Student: How does a small helical protein grip a surface where greasy side chains lie among charged ones? Covering the first sheds water, but burying the second without a partner costs energy. The target is a T9SS type A sorting domain-containing protein from Lentimicrobium sp.

Target sequence: MDFQTGTDQQYPLFASQLNIFPNPVNASGNFSFNAPGSGTAELSLFDLAGKKVAHNSLPISTPGMRSLALNQVFGNLKAREGLYILEVKSDEFRVSGKAIIE

Starting minibinder: HLSKKEKMKLMEAVIKKIVSKSKEHIAEIAKSKNPDKEMAEVVDILKEKFVFAVEDTGYVDYNSKEDRELALVFLEKLKKALYKLFEEKKAQ

In silico complex, binder last:
Amino acid sequence: MDFQTGTDQQYPLFASQLNIFPNPVNASGNFSFNAPGSGTAELSLFDLAGKKVAHNSLPISTPGMRSLALNQVFGNLKAREGLYILEVKSDEFRVSGKAIIE
Amino acid sequence: HLSKKEKMKLMEAVIKKIVSKSKEHIAEIAKSKNPDKEMAEVVDILKEKFVFAVEDTGYVDYNSKEDRELALVFLEKLKKALYKLFEEKKAQ
């Protein structure tokens, strides 16, 4: 059987593609993800209404795993406690994950 | 442990909460400079919120194919409800 069956691989929504640690996180936290491509990435944090509350652009020069500090990407976040979505998006890829901020 | 019917009711409740909490923001998007683009972006985010909120109840296990397939049905319902709201706000 081909491990790349369309049914199971069509459900990336059910797995976090980006990890935040520690979780819950504070201003000193980090996140990691595998960048499957290169290019300018838009990094965004969304609240429970779907509103973008933080944003930055960073170059991705080589594909692969990386870790970034939240405070280095977004500065001093003035975010209420809660569940957020962290998204990294470029022309070539999109990854996202759950962030619980304290 | 929940039956399929109980999981469906739970998922409907999550949809209702997401639609309610996003109503004002979707109204703002409907009046924005690029409403169709902003709406598509927020729908993607709210679908992820649905997935995580449902998982956080502890009653739905996405390692189960049945639970994933049920969630996909309700994700389409969420998308339709969000776009219905969006079109209503554009018309106002």
């Amino acid at each position: 059987m081909d491990f790349q069956t369309g049914t199971d691989q069509q459900y990336p929504l059910f797995a976090s593609q980006l990890n935040i640690f520690p979780n819950p996180v504070n201003a000193s936290g980090n996140f990691s993800f595998n960048a499957p491509g290169s290019g300018t990435a838009e990094l965004s944090l969304f609240d429970l209404a779907g509103k973008k509350v933080a944003h930055n652009s960073l170059p991705i020069s080589t594909p692969g795993m990386r870790s970034l500090a939240l405070n280095q990407v977004f500065g001093n976040l003035k975010a209420r406690e809660g569940l957020y979505i962290l998204e990294v998006k470029s022309d070539e890829f999109r990854v996202s994950g759950k962030a619980i901020i304290e | 442990h929940l039956s399929k019917k109980e999981k469906m009711k739970l998922m409907e409740a999550v949809i209702k909460k997401i639609v309610s909490k996003s109503k004002e923001h979707i109204a703002e998007i409907a009046k924005s400079k690029n409403p169709d683009k902003e709406m598509a972006e927020v729908v993607d985010i709210l679908k992820e919120k649905f997935v995580f909120a449902v998982e956080d109840t502890g009653y739905v296990d996405y390692n189960s194919k049945e639970d994933r397939e049920l969630a996909l049905v309700f994700l389409e319902k969420l998308k339709k409800a969000l776009y219905k709201l969006f079109e209503e706000k554009k018309a106002q």

Tutor: The site combines strands carrying target F46, I85, R94 and K98, a loop with L48 and A49, and a helical stretch with L13 and F14. Every structure and binding outcome here is computed, not measured. Each trial changes the baseline, the best binder so far.

Student: Does E48Y/Y62N make the binder bind the target better?

Tutor: No, it is predicted to bind worse. In helix 2, binder E48 forms a salt bridge with target R94, hydrogen-bonds to S96 and touches I85, while the binder's loop residue Y62 rests on target F14. Tyrosine lacks the charge and asparagine the ring, but the variant has no reliable pose to show which matters.

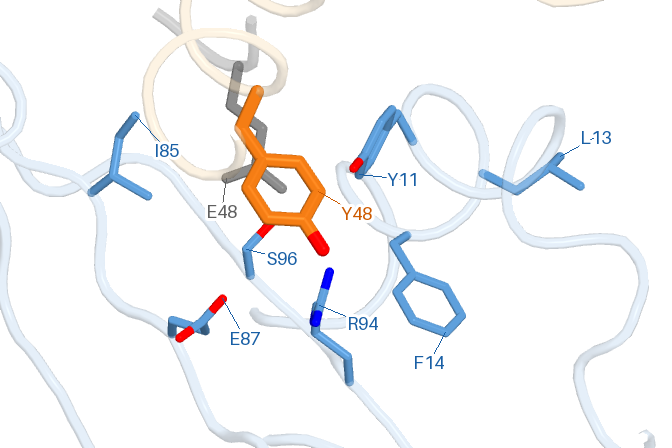
E48Y near target I85, R94 and S96, with the old side chain gray, the new one orange and target residues blue. Here and below, any dashes link polar atoms that lie close in one sampled model; the discussion ignores those that don't recur across predictions.

Student: Up, down, or flat: binding after L72N?

Tutor: Flat, as modelled. This helix 3 position still meets target F14, and the new amide hydrogen-bonds to target Q10, perhaps offsetting the lost hydrocarbon. Binder H25 also gains a hydrogen bond to the backbone of target G50. Leucine stays.

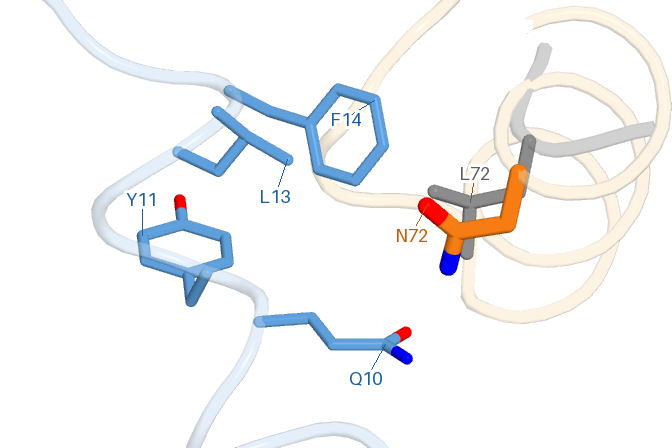
L72N with target Q10, Y11 and F14.

Student: Does E41K/A71L do anything to binding at all?

Tutor: Yes, it is expected to weaken it. Binder E41 in helix 2 has no steady contact, while A71 in helix 3 lies against target F14. Leucine might crowd that ring, or the charge reversal might hurt. The variant's placement is too uncertain to say.

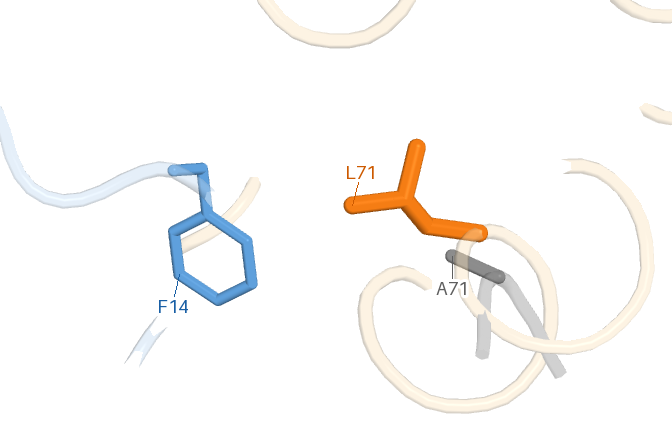
A71L beside target F14.

Student: Does I45M/L46Q/R68V improve binding?

Tutor: No, predicted binding drops, with no dependable pose. In helix 2, binder I45 covers target F46 and I85, and binder L46 meets target A49. In helix 3, R68 leans on target F14. A more flexible chain, a polar amide and a shorter chain could each loosen that packing.

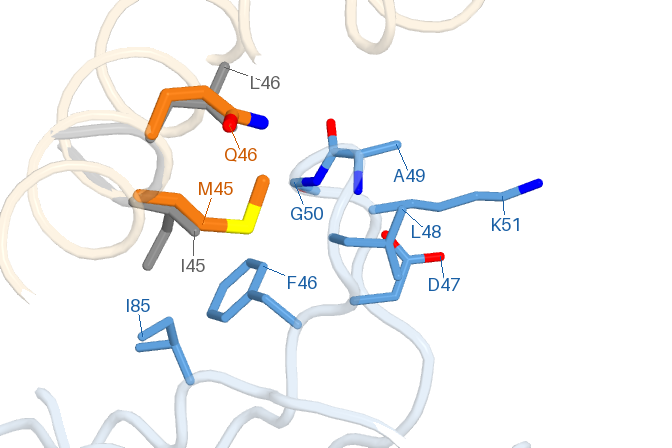
I45M/L46Q laid onto the earlier pose, near target F46, A49 and I85.

Student: Up, down, or flat after K21T/S22G/F52Y?

Tutor: Up, by prediction, so this becomes the baseline. In helix 1, T21 keeps lysine's contact with target L48 and adds A49, while G22 only grazes A49, as serine does. In helix 2, Y52 covers target I85, G97 and K98 just as phenylalanine does. Compact threonine may suit the target loop, but no replacement can take sole credit.

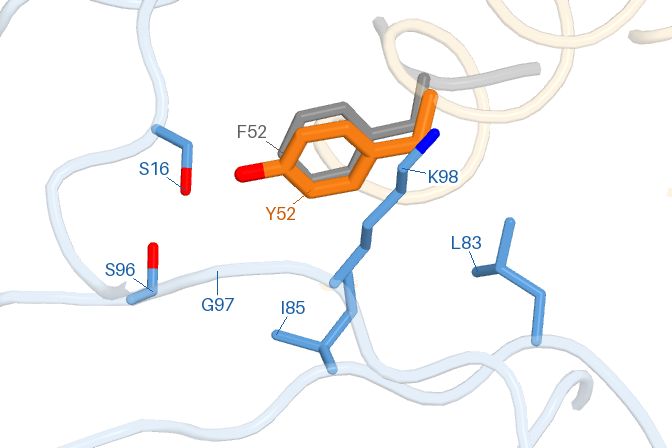
F52Y with target I85, G97 and K98.

Student: Does H25N/Y52F have any effect?

Tutor: Yes, it weakens modelled binding. Binder H25 in helix 1 rests against target A49 and K51. Asparagine keeps K51 and hydrogen-bonds to the A49 backbone. Binder F52 retains tyrosine's partners, and L72 picks up target Q10. The contacts don't explain the loss, which could involve either the histidine ring or the tyrosine hydroxyl.

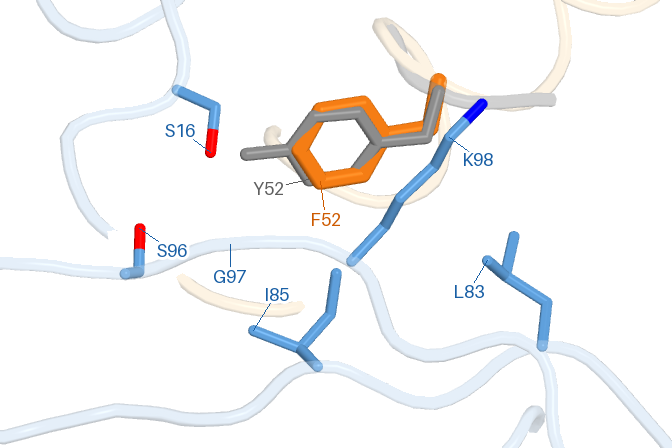
Y52F with target I85, G97 and K98.

Student: Does the binder hold on better with I45L/L72A?

Tutor: No, it is predicted to bind far worse, and its position becomes uncertain. Leucine branches differently from isoleucine and may fit target F46 and I85 poorly, while alanine offers target F14 little surface. Since asparagine is tolerated at binder position 72, I suspect position 45, though alanine is smaller still.

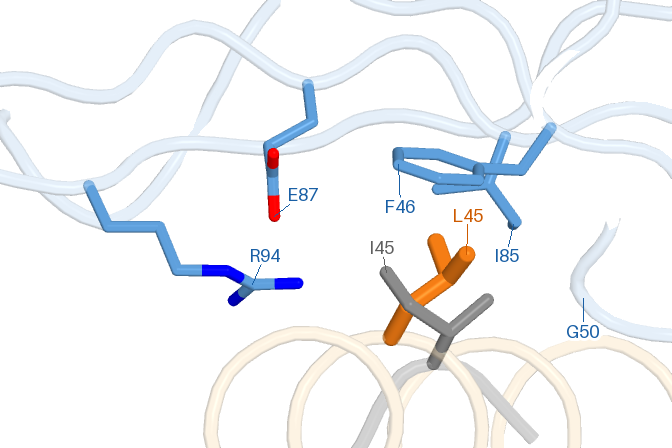
I45L near target F46 and I85.

Student: Which way does V42R/I45A/E48W move binding?

Tutor: Far down, in the prediction, with no convincing pose. All are in helix 2. Binder V42 sits against target G50, where arginine may be too large. Alanine trims the cover over target F46 and I85, and tryptophan cannot form the salt bridge to target R94.

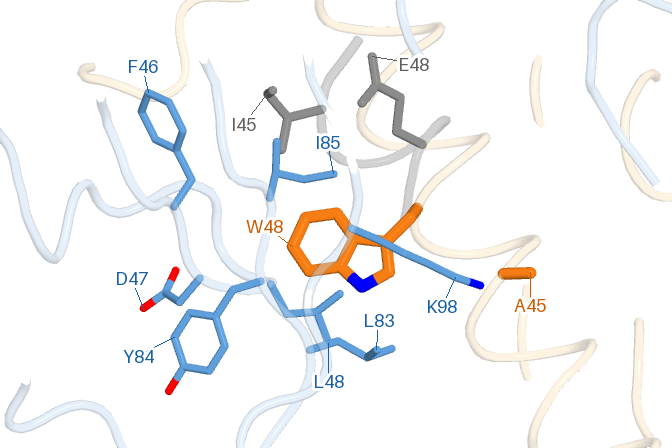
E48W/I45A with target F46, L48, I85 and K98.

Student: Does A40E/D44S do anything?

Tutor: Yes, it strengthens predicted binding, and both replacements join the baseline. Neither helix 2 position has a steady contact beforehand. Afterwards E40 still has none, S44 brushes target R94, and binder E48 gains contact with target L13. The helix may settle a little differently, but these contacts explain little.

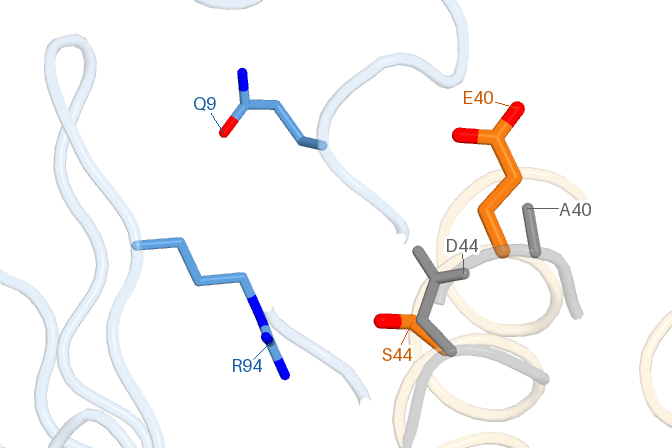
A40E/D44S with target Q9 and R94.

Student: Is binding better with E41P/I45P?

Tutor: No, it is expected to be far worse, with no trustworthy pose. In this baseline, binder E41 lies against target F46, close to the like-charged E87, and I45 covers target F46 and I85. Proline lacks the backbone hydrogen a helix needs, so the pair probably distorts helix 2.

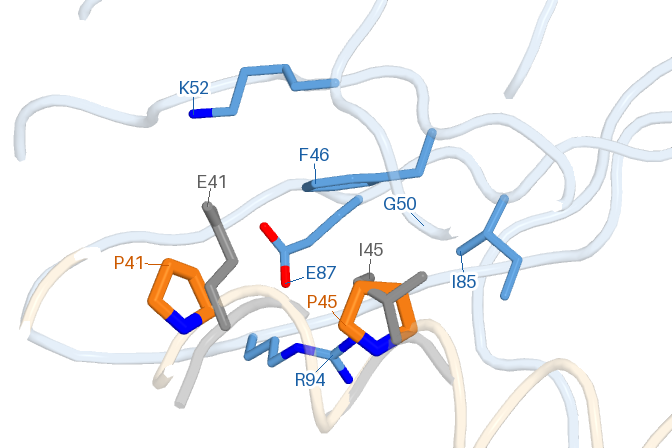
E41P/I45P laid onto the earlier pose, near target F46, I85 and E87.

Student: Up, down, or flat for L46A/V51A/Y52E?

Tutor: Sharply down, as computed, and the placement is unreliable. Along helix 2, binder L46 now only skims the target loop, V51 meets target L13 and F14, and Y52 meets target I85 and K98. Glutamate could in principle pair with that lysine, but stripping so much nonpolar surface likely outweighs any attraction.

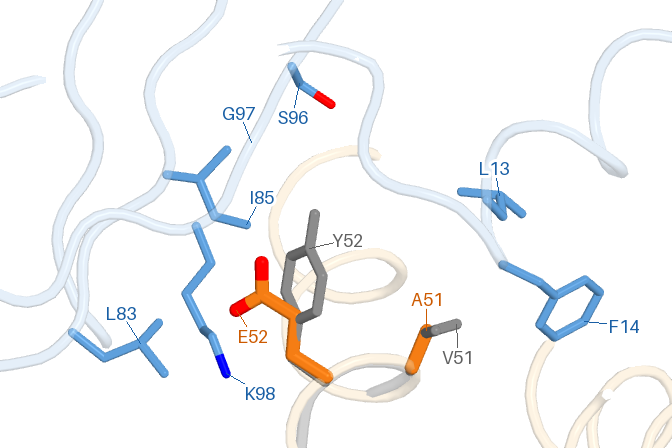
V51A/Y52E laid onto the earlier pose, near target L13, F14, I85 and K98.

Student: Does K47Q change binding at all?

Tutor: Not really, it is neutral in the prediction. Binder K47 in helix 2 barely reaches target L13, and glutamine has no steady partner. Binder E48 also loses its L13 contact, so that touch seems to matter little. The baseline keeps lysine.

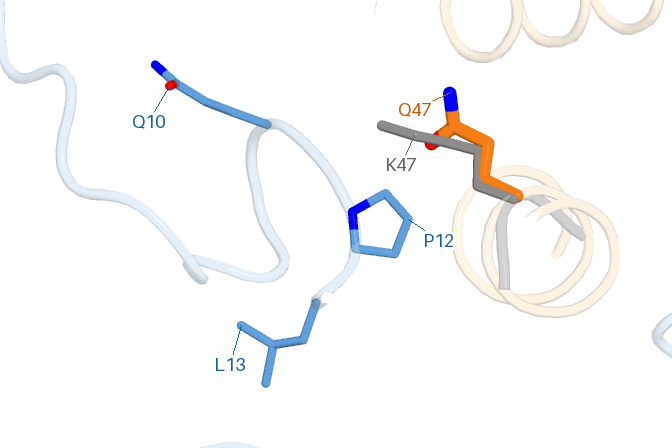
K47Q near target P12 and L13.

Student: Does E41W make it bind better?

Tutor: No, predicted binding is far worse. Trading glutamate for a ring beside target F46 and E87 could add packing and remove repulsion, yet no clear pose emerges. Tryptophan may be too bulky, or the acid may help in a way the contacts miss. Here a single replacement accounts for the loss.

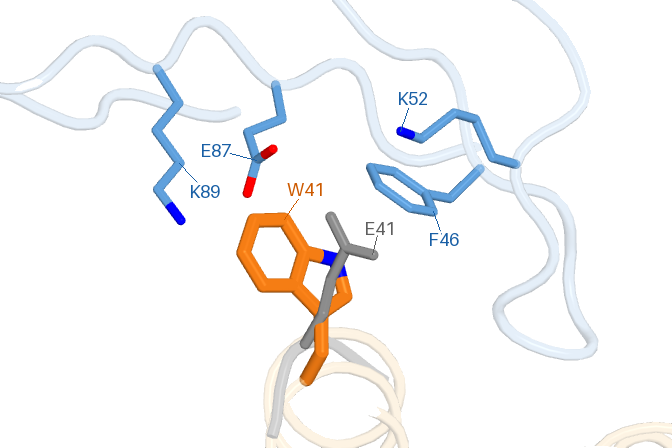
E41W near target F46, E87 and K89.

Student: Up, down, or flat with E48M?

Tutor: Down, as modelled. Binder E48 touches target L13, pairs with R94 and hydrogen-bonds to S96. Methionine makes neither polar bond and only grazes target I85 and S96. It seems to give up those interactions without packing well in return.

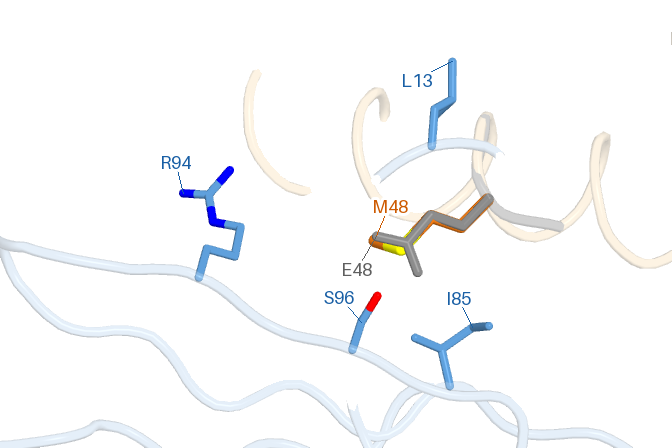
E48M with target L13, I85, R94 and S96.

Student: Does T21I/E41R/Y52R affect binding?

Tutor: Yes, it is predicted to weaken it greatly, leaving no credible pose. Isoleucine adds bulk by target L48 and A49, arginine replaces the acid by target F46, and another arginine replaces the ring over target I85 and K98. Repulsion from K98 is plausible, but the effects can't be separated.

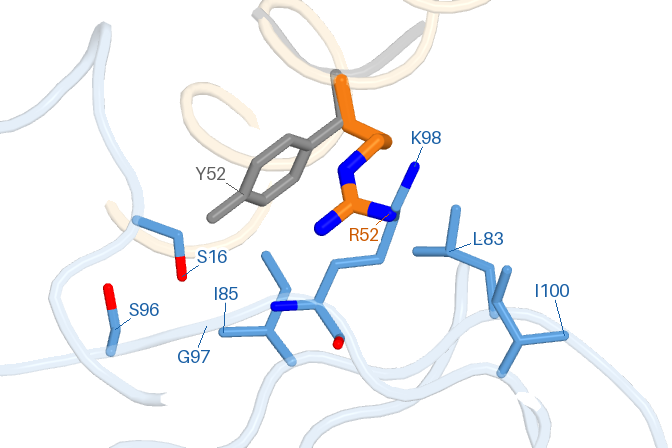
Y52R laid onto the earlier pose, near target I85, G97 and K98.

Student: Does K49F give better binding?

Tutor: Yes, predicted binding goes up, making this the baseline. Binder K49 in helix 2 rests only on target L48 at this stage. Phenylalanine reaches target F46, D47, L48, L83, Y84 and I85, and binder H25 gains target G50. The ring appears to fill a largely hydrophobic patch without burying a charge.

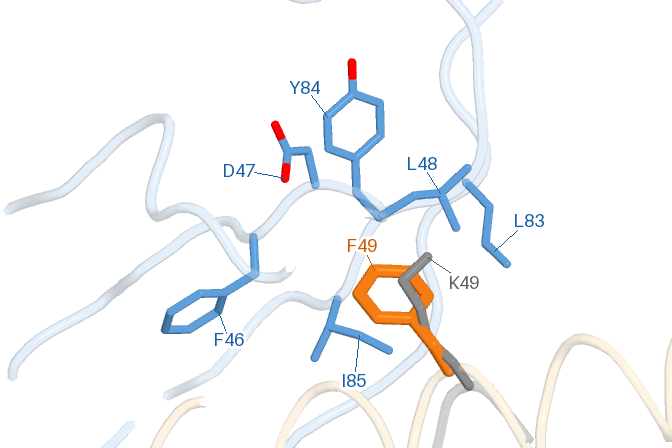
K49F among target F46, D47, L48, L83, Y84 and I85.

Student: Up, down, or flat after Y62L?

Tutor: Flat, by prediction. Leucine in this binder loop meets target F14 as tyrosine does, though binder Y52 loses touch with target G97. Nonpolar surface seems sufficient here, aromatic or not. Tyrosine stays.

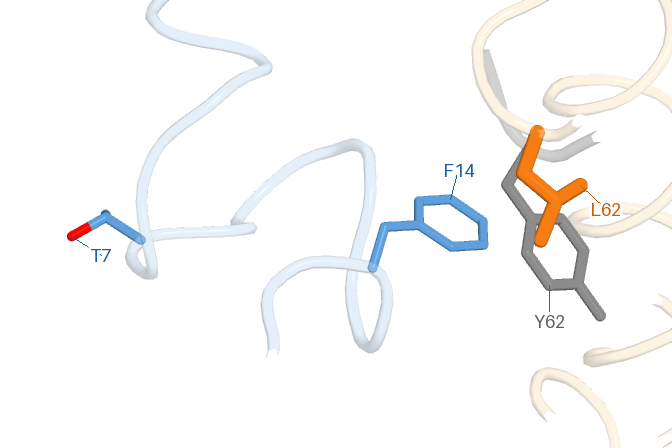
Y62L near target T7 and F14.

Student: Does S44G/E48I/F49V do anything to binding?

Tutor: Not really, it is modelled as neutral, so the baseline stands. Glycine loses the faint touch on target R94. Binder I48 keeps target I85 but loses L13 and the bonds to R94 and S96, while V49 keeps only target L48 and I85. Elsewhere, binder E41 gains target F46 and binder L46 gains target A49. That repacking may compensate, though it hardly explains so little change. Neither the salt bridge nor the ring looks indispensable in every setting.

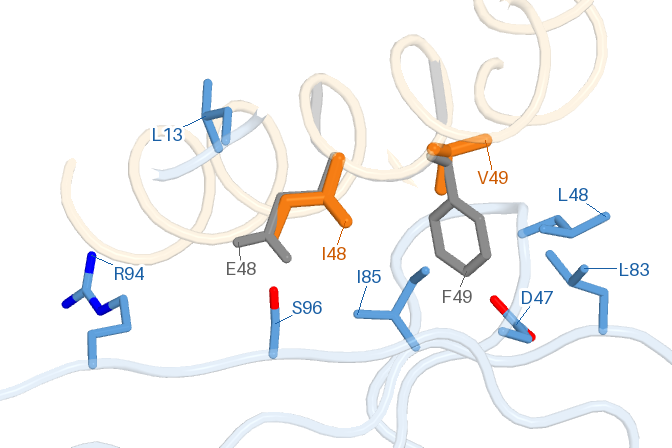
E48I/F49V with target L48, I85, R94 and S96.

Student: Which design comes out best overall?

Tutor: The one carrying K21T/S22G/A40E/D44S/K49F/F52Y. It is predicted to bind far better than the start, with a confidently modelled interface.

Final sequence: HLSKKEKMKLMEAVIKKIVSTGKEHIAEIAKSKNPDKEMEEVVSILKEFFVYAVEDTGYVDYNSKEDRELALVFLEKLKKALYKLFEEKKAQ

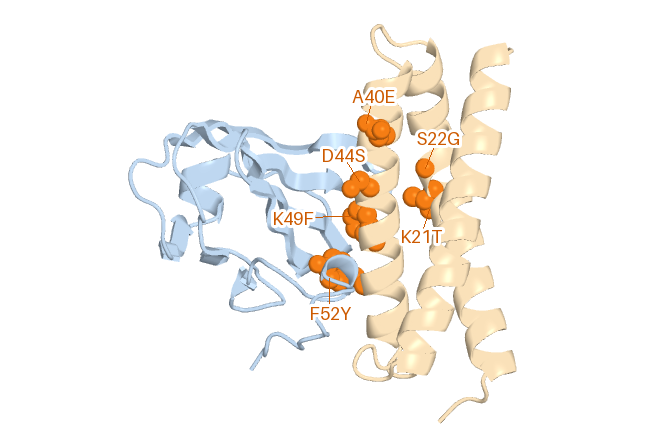
The final complex, with the target pale blue, the binder pale orange and side chains that differ from the start as orange spheres.

Student: So what does this target want from a binder?

Tutor: The predictions favor a helix that lays hydrophobic side chains across the target's strands. Binder I45 covers target F46 and I85, F49 fills the patch beside target L48 and L83, and Y52 spans target I85 to K98. Phenylalanine over lysine at 49 is the one gain traced to a single replacement. Every variant altering I45 or removing the ring at 52 fares worse, though always with other changes alongside.

Acids complement the nearby positive charges, with binder E48 pairing with target R94 and D56 with target K98. Glutamate beats methionine at 48, although isoleucine is tolerated in one combination. Binder T21, H25 and V42 line the target stretch from L48 to K51. Around target F14, binder V51, Y62, R68, A71 and L72 supply packing, with room for leucine at 62 or asparagine at 72.

The predictions argue against tryptophan at binder position 41 and, less directly, against prolines in helix 2, a charge at 52, or trimming several nonpolar contacts at once.